# Side-chain swaps in a minibinder against a UVR domain-containing protein

The target was a UVR domain-containing protein from a Spirochaetota bacterium.

Target sequence: MLQYRPYIRRMNAISKAMVLLGKEDTSRAMKELEKGMADIEALPPVSTAIFEFEKIRSIQHISQVISQMKSAESGSQVMKGFKERLSEELSRAIESEDYERAAGIRDRLRKLS

Starting binder sequence: MEEIIKELEENLEIAKEALNMVVEKIKETGKESEKIKFLKKLIKENIEEIENRIEIFKELEKQ

This is the structural model for those sequences.
């Protein structure tokens, strides 16, 4: 029983996170997964190979789900971050009176729209 | 062993609720975005994992 506690905690965390993702609450879903990993990490050790295997496997699986969620969200955020950095560079080019560079950056921003 | 199975069955019901929510959203919007495809795949994998583990524990219970 105790040796499978990491697995039980993993499935509970993932299942709750999925409901939250269905509600479009990615922030709370992420918190549930992170809490699940922390709870598993803090479990009192059980002196069986099964406990250690389930602990390692459960942390790995939750980490993978977190990474997959971040990748799906990051695709949109990476583009926003890139556009922000281009806009900052455009401002610097104008401030430096480098209007040829400014025009190039402006054209790049239009293509990303 | 019965306690473990009961906890897994509760987790399975939660995962099935999540799947139903996604399916209803697809029906409502008529679209399956990349985020929705990812979420649906993830939920189905979780359901299958829990179902498989329940079967294993039930088999061990017979021994």
């Amino acid at each position: 029983m105790l040796q499978y506690r990491p697995y039980i905690r993993r499935m509970n965390a993932i299942s709750k996170a999925m409901v939250l993702l269905g509600k479009e609450d990615t922030s709370r879903a992420m918190k549930e997964l992170e809490k699940g990993m922390a709870d598993i990490e803090a479990l009192p050790p059980v002196s069986t190979a099964i406990f250690e295997f389930e602990k390692i496997r459960s942390i790995q699986h939750i980490s993978q789900v977190i990474s997959q969620m971040k990748s799906a969200e990051s695709g949109s955020q990476v583009m926003k971050g890139f556009k922000e950095r281009l806009s900052e560079e455009l401002s610097r080019a104008i401030e430096s009176e480098d209007y040829e560079r400014a025009a190039g950056i402006r054209d790049r921003l239009r293509k990303l729209s | 062993m019965e306690e473990i199975i009961k906890e897994l069955e509760e987790n399975l019901e939660i995962a099935k609720e999540a799947l139903n929510m996604v399916v209803e959203k697809i029906k409502e919007t008529g679209k399956e975005s990349e985020k929705i495809k990812f979420l649906k795949k993830l939920i189905k994998e979780n359901i299958e994992e829990i179902e498989n583990r329940i079967e294993i524990f039930k088999e061990l219970e017979k021994q």

All structures and outcomes below were computed rather than measured, and remain plausible but untested predictions.

## 1. K35Y

Lys35, in the binder's second helix, had no lasting contact with the target. With tyrosine there, the binder was predicted to bind more tightly, and K35Y became the working design. The ring rested against target Ala72, although binder Lys25 lost its hydrogen bond to the backbone of target Gly22. A broad ring probably covered the small alanine better than a flexible, charged chain could.

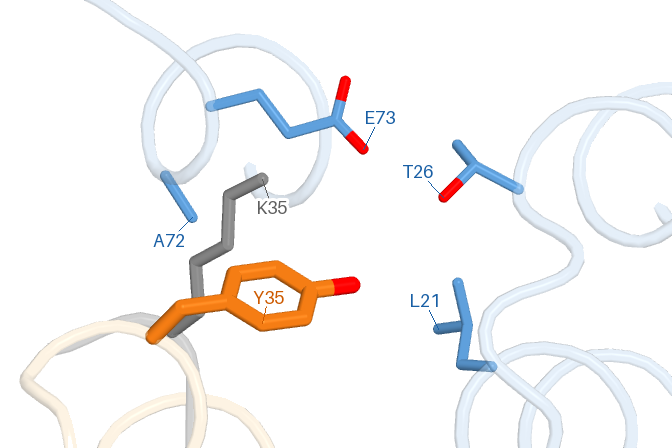
K35Y near target Leu21, Thr26, Ala72 and Glu73, with the old side chain gray, the new one orange and target residues blue. These views use one predicted model apiece and draw its polar contacts as dashes; the description keeps to bonds found in a majority of the models.

## 2. F38W

One turn along the same helix, binder Phe38 lay against target Gln68 and Ala72. Tryptophan left predicted binding essentially unchanged, and was not kept. The larger ring also reached target Leu21 and Met69, while binder Leu42 met target Val65. The site evidently had room, but touching more of the target brought no clear benefit.

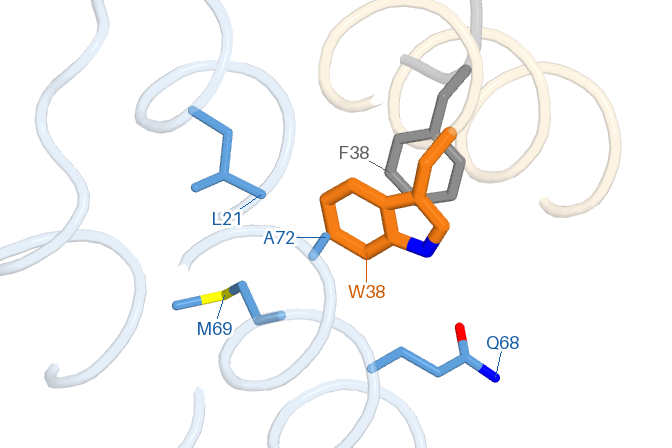
F38W with target Leu21, Gln68, Met69 and Ala72.

## 3. F57L

Binder Phe57, late in the second helix, leaned on target Tyr4. The leucine design was predicted to bind far more weakly, so phenylalanine stayed. Leu57 made no persistent target contact, and binder Leu8 lost touch with target Ile8. Although both side chains are hydrophobic, leucine probably lacked the reach and flat face needed to engage the tyrosine.

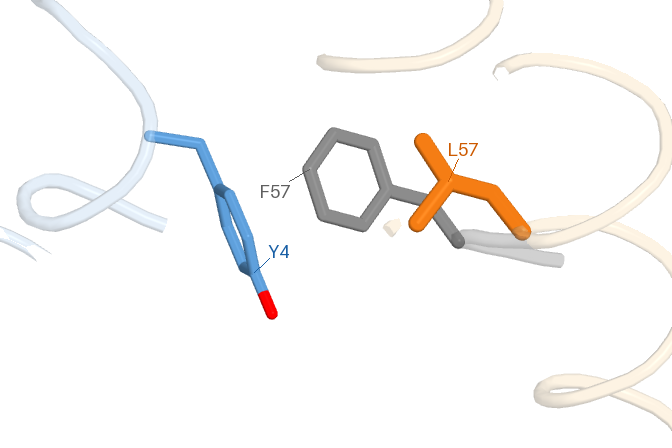
F57L beside target Tyr4.

## 4. Y35S

This swap replaced binder Tyr35, which covered target Ala72, with serine. Much weaker binding was predicted, and the working design kept its tyrosine. Serine only grazed Ala72. Elsewhere, binder Leu42 parted from target Met18 and binder Ile14 met target Lys16. A hydroxyl on so short a side chain apparently could not stand in for the whole ring.

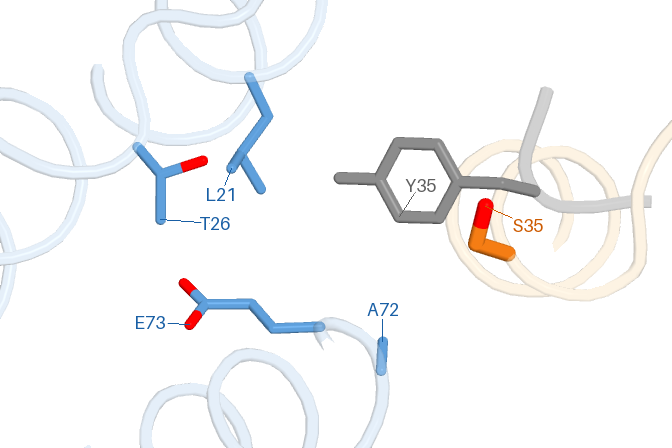
Y35S among target Leu21, Thr26, Ala72 and Glu73.

## 5. R53G

Arg53, in the binder's second helix, lay along target Tyr7 and formed a salt bridge with target Glu54. Changed to glycine, it gave a design predicted to bind more weakly, which was set aside. The salt bridge vanished and Tyr7 was scarcely touched. Binder Glu49 exchanged its hydrogen bond to Tyr7 for a salt bridge with target Arg10, and binder Phe57 reached Tyr7. In this setting, those gains seemingly failed to repay the losses, which may have included some helix stability.

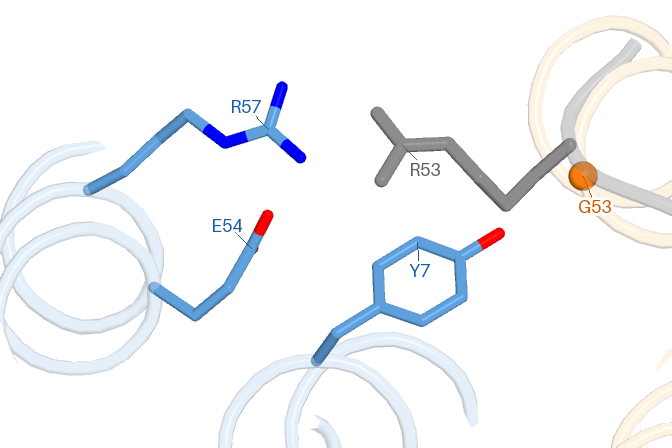
R53G with target Tyr7, Glu54 and Arg57.

## 6. Y35F

Phenylalanine removed only the hydroxyl from binder Tyr35, the ring over target Ala72. The binder was predicted to bind more weakly, and tyrosine was retained. Phe35 still touched Ala72, so the contacts did not explain the difference. Together with the serine result, this suggested that the position did best with both ring and hydroxyl.

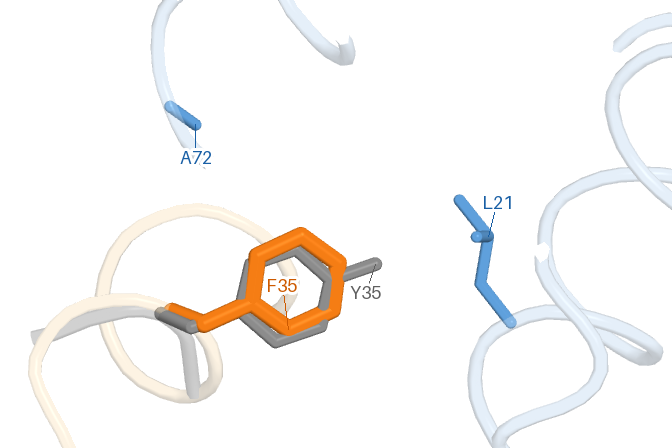
Y35F near target Leu21 and Ala72, with the old binder laid onto the new pose.

## 7. I4M/I14L/N46F/I50Y

In the binder's first helix, Ile4 touched target Met1, Tyr4 and Ile8, and Ile14 touched target Ser15. In the second, Asn46 hydrogen-bonded to Ser15 and lay against target Met18, while Ile50 met target Met11. Together, the four swaps weakened predicted binding and were dropped.

Binder Met4 no longer reached Tyr4, Leu14 added target Val19, and Tyr50 stayed on Met11. Phe46 spread over target Met11, Ile14, Ser15 and Met18 without the hydrogen bond. Binder Asn11 lost its hydrogen bond to the backbone of target Ile8, and binder Glu49 lost its own to target Tyr7. The added rings may have crowded their neighbors, but no single swap could be blamed.

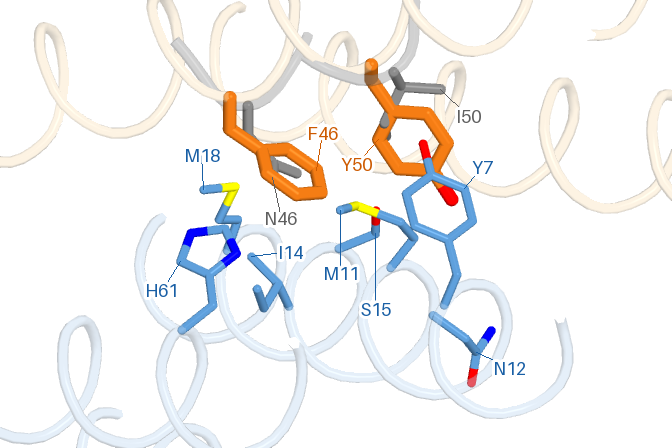
N46F and I50Y with target Tyr7, Met11, Asn12, Ile14, Ser15, Met18 and His61.

## 8. E17W

Glu17, in the binder's first helix, merely brushed target Val19. The prediction for tryptophan was weaker binding, so glutamate remained. Trp17 found no stable partner on the target. The swap probably traded a well-solvated, helix-friendly residue for an exposed hydrophobic ring.

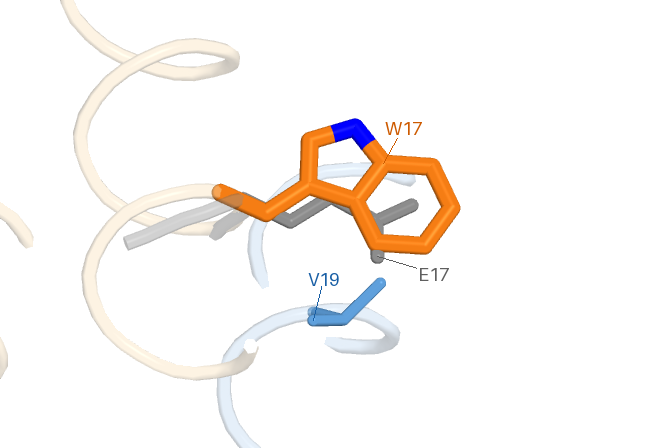
E17W near target Val19.

## 9. E7A

Binder Glu7, in the first helix, rested on target Ile8. Trimmed to alanine, it yielded a design predicted to bind more weakly, and the swap was discarded. Ala7 hardly reached Ile8, and neighboring binder Leu8 lost that contact too. The methylene groups of glutamate had probably supplied useful nonpolar cover, despite the charged tip.

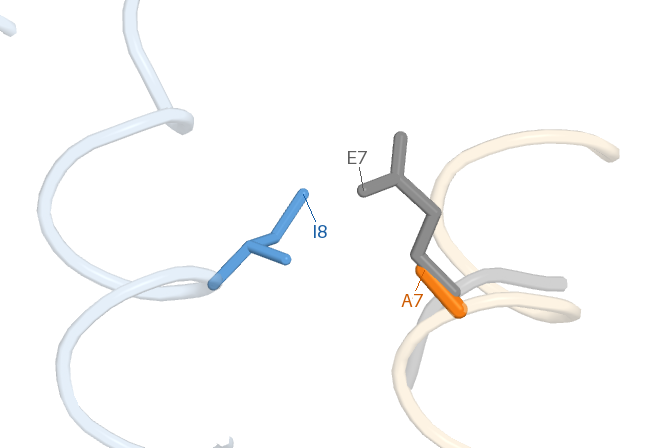
E7A beside target Ile8.

## 10. N11S

Asn11, midway along the binder's first helix, hydrogen-bonded to target Asn12 and the backbone of target Ile8, and had a backbone hydrogen bond with target Ser15. Serine was predicted to bind more tightly and joined K35Y in the working design.

Ser11 kept only the bond to Ser15, but settled against target Met11, and binder Ile14 gained target Lys16. The smaller residue may have let the helices fit together better. Asparagine's hydrogen bonds may also have been worth little, since such bonds replace ones made with water.

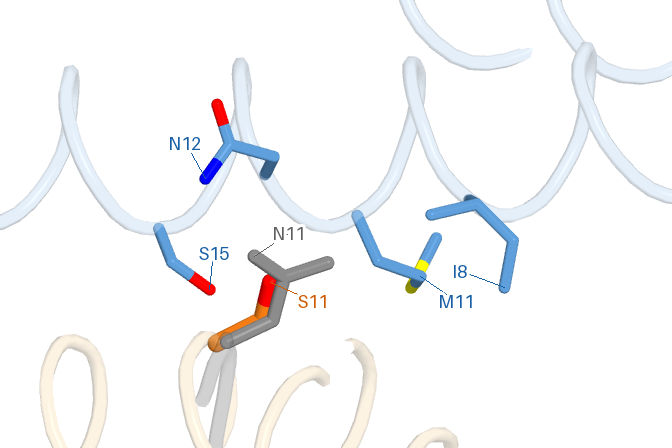
N11S with target Ile8, Met11, Asn12 and Ser15.

## 11. A15E/Y35L/F38L/N46S

Binder Ala15 lightly touched target Ser15, Tyr35 covered target Ala72, and Phe38 met target Gln68, Met69 and Ala72. Binder Asn46 lay against target Ile14 and Met18 and hydrogen-bonded to Ser15. With all four replaced, the design was predicted to bind far more weakly and was abandoned. No reliable bound arrangement emerged, so new contacts could not be read. Losing two rings and placing a charge close to the target were both plausible causes, but could not be separated.

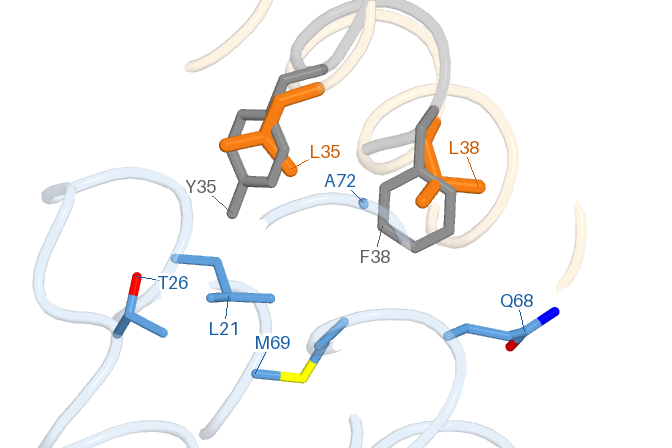
F38L and Y35L near target Leu21, Thr26, Gln68, Met69 and Ala72, with the variant laid onto the earlier design's pose.

## 12. I56F

Ile56, late in the binder's second helix, had no regular target partner. Phenylalanine was predicted to make binding weaker and was not adopted here. It found no partner either. Binder Ile4 lost target Tyr4, while binder Lys31 touched the distant target Ser113. With these neighbors, the ring apparently added bulk without covering any target surface.

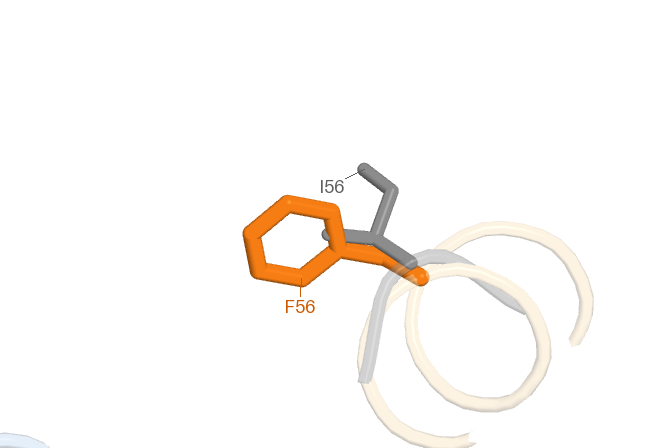
I56F, with no target residue close enough to be drawn.

## 13. F38W

Tryptophan again replaced binder Phe38, which touched target Gln68, Met69 and Ala72, now in the presence of Ser11. The design was predicted to bind about as tightly as before, and Phe38 stayed. Trp38 added target Leu21 and a hydrogen bond to Gln68, and binder Lys31 met target Ser113. Phenylalanine seemed already to supply most of what this site rewarded.

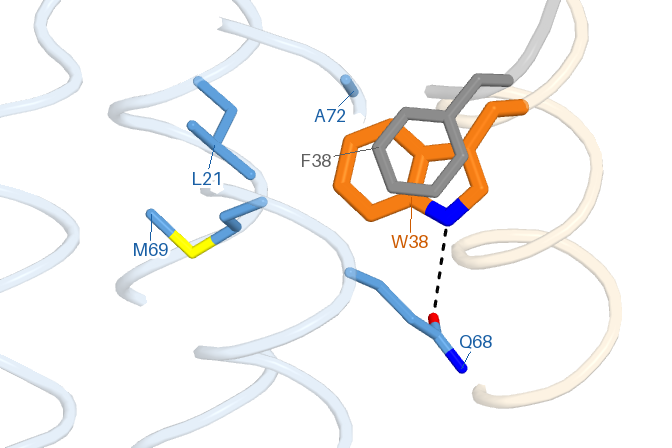
F38W against target Leu21, Gln68, Met69 and Ala72.

## 14. N46L/R53G/I56F/L60M

All four swaps lay in the binder's second helix. Asn46 touched target Ile14 and Met18 and hydrogen-bonded to target Ser15. Arg53 lay on target Tyr7 and paired with target Glu54, but sat near the like charge of target Arg10. Ile56 and Leu60 had no steady partners. The combination was predicted to bind more tightly and became the working design.

Leu46 nestled against target Met11, Ile14 and Ser15, Phe56 reached target Tyr4, and Met60 met target Met1. Gly53 scarcely touched Tyr7. Binder Glu49 left Tyr7 and paired with Arg10, binder Phe57 gained Tyr7, and binder Ile4 lost Tyr4.

R53G and I56F had each weakened predicted binding alone. Removing arginine may have let the new ring approach the target, or the hydrophobic contacts at 46 and 60 may have outweighed their costs. The gain could be credited only to the set.

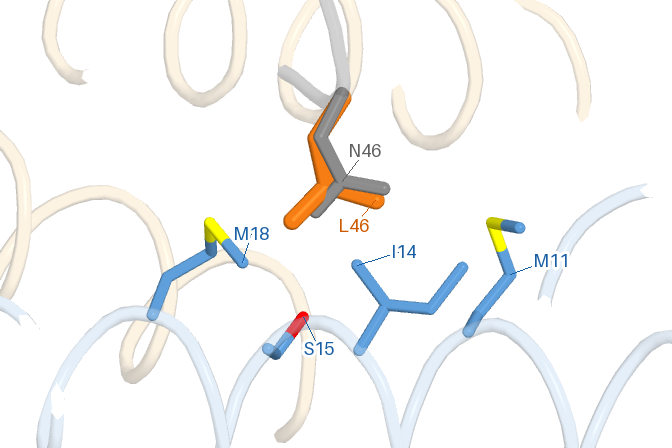
N46L with target Met11, Ile14, Ser15 and Met18.

## 15. A15Q

Binder Ala15, in the first helix, just skimmed target Ser15. For glutamine, binding was predicted to be far weaker, and alanine was kept. Gln15 hydrogen-bonded to Ser15 and its backbone and touched target Met18. However, binder Ser11 lost both target Met11 and its bond with Ser15, and binder Ile14 lost target Lys16. The longer side chain probably wedged the helices apart, making its own contacts at its neighbors' expense.

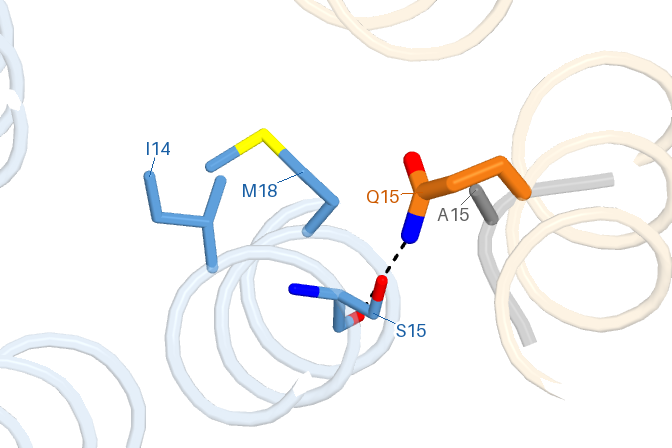
A15Q with target Ile14, Ser15 and Met18.

## 16. I4V/I14M/A18W/I43L

In the binder's first helix, Ile4 touched target Met1 and Ile8, Ile14 touched target Ser15 and Lys16, and Ala18 sat against target Met18 and Val19. Ile43, in the second, also met Met18. Predicted binding fell sharply with these swaps, and none was carried forward. The binder could not be placed on the target with confidence. Tryptophan in alanine's close quarters was a natural suspect, though this design did not isolate it.

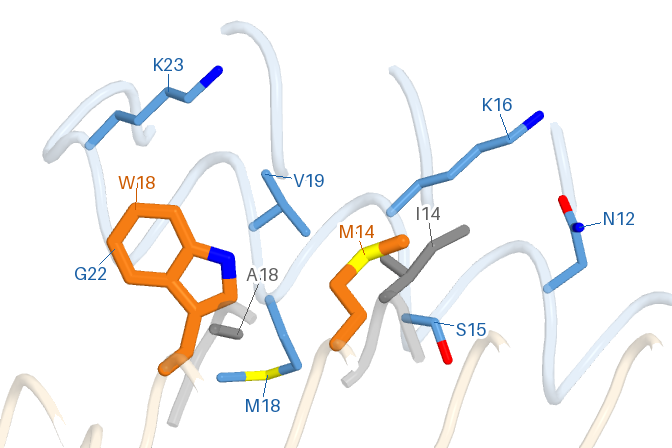
A18W and I14M near target Asn12, Ser15, Lys16, Met18, Val19, Gly22 and Lys23.

## 17. L8D

Leu8, in the binder's first helix, lay against target Tyr7 and Met11. Aspartate was predicted to bind about equally well, and the working design kept leucine. Asp8 hydrogen-bonded to Tyr7 and touched it and target Ile8. Binder Ile4 regained target Tyr4, binder Ser11 bonded to the backbone of target Asn12, and binder Met21 reached target Val19. These gains may have offset the loss of leucine's hydrophobic surface.

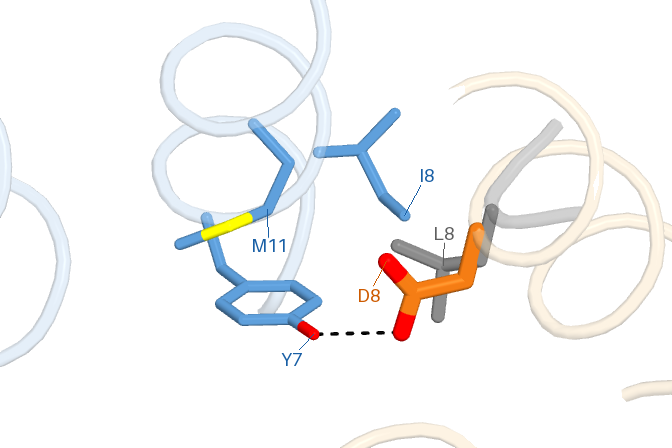
L8D with target Tyr7, Ile8 and Met11.

## 18. A18I

Binder Ala18, against target Met18 and Val19, was this time changed alone, to isoleucine. The design was predicted to bind much more weakly and was not kept. As with the set containing tryptophan here, no dependable complex emerged. The space probably admitted a methyl group but not a bulky, branched side chain.

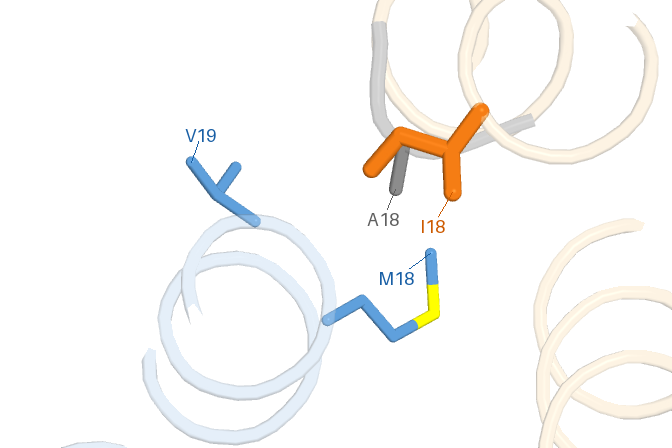
A18I beside target Met18 and Val19.

## What the target wants from a binder

The best design was design 14, carrying N11S/K35Y/N46L/R53G/I56F/L60M. It had a confidently modelled interface and was predicted to bind far more tightly than the starting binder.

Final binder sequence: MEEIIKELEESLEIAKEALNMVVEKIKETGKESEYIKFLKKLIKELIEEIENGIEFFKEMEKQ

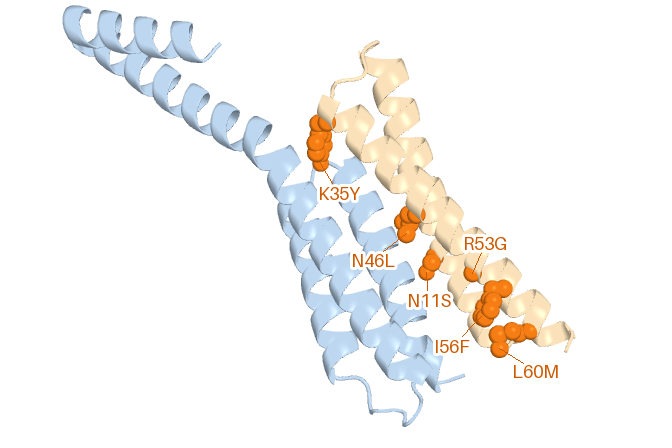
The whole final complex, with the target pale blue, the binder pale orange and side chains that differ from the start as orange spheres.

The predictions favored aromatic rings at both ends of the binder's second helix: Tyr35 over target Ala72, phenylalanine or tryptophan at 38 by target Gln68, and Phe57 against target Tyr4 and Tyr7. Between them, binder Leu39, Leu42, Ile43, Leu46 and Ile50 covered a hydrophobic stretch including target Met11, Met18 and Leu21. Binder Glu49 and Lys25 paired with target Arg10 and Glu24, respectively. Leu46, Gly53, Phe56 and Met60 were supported only as a group.

Along the binder's first helix, the predictions favored small residues facing the target from Met11 to Val19: serine at 11 and alanine at 15 and 18. Position 7 did better with glutamate's reach toward target Ile8, while position 8 accepted leucine or aspartate.

The predictions argued against enlarging binder positions 15 and 18, giving up Tyr35 or Phe57, and adding rings with no target surface to meet. Extra contacts or hydrogen bonds did not by themselves improve predicted binding, least of all when they cost neighboring residues their fit.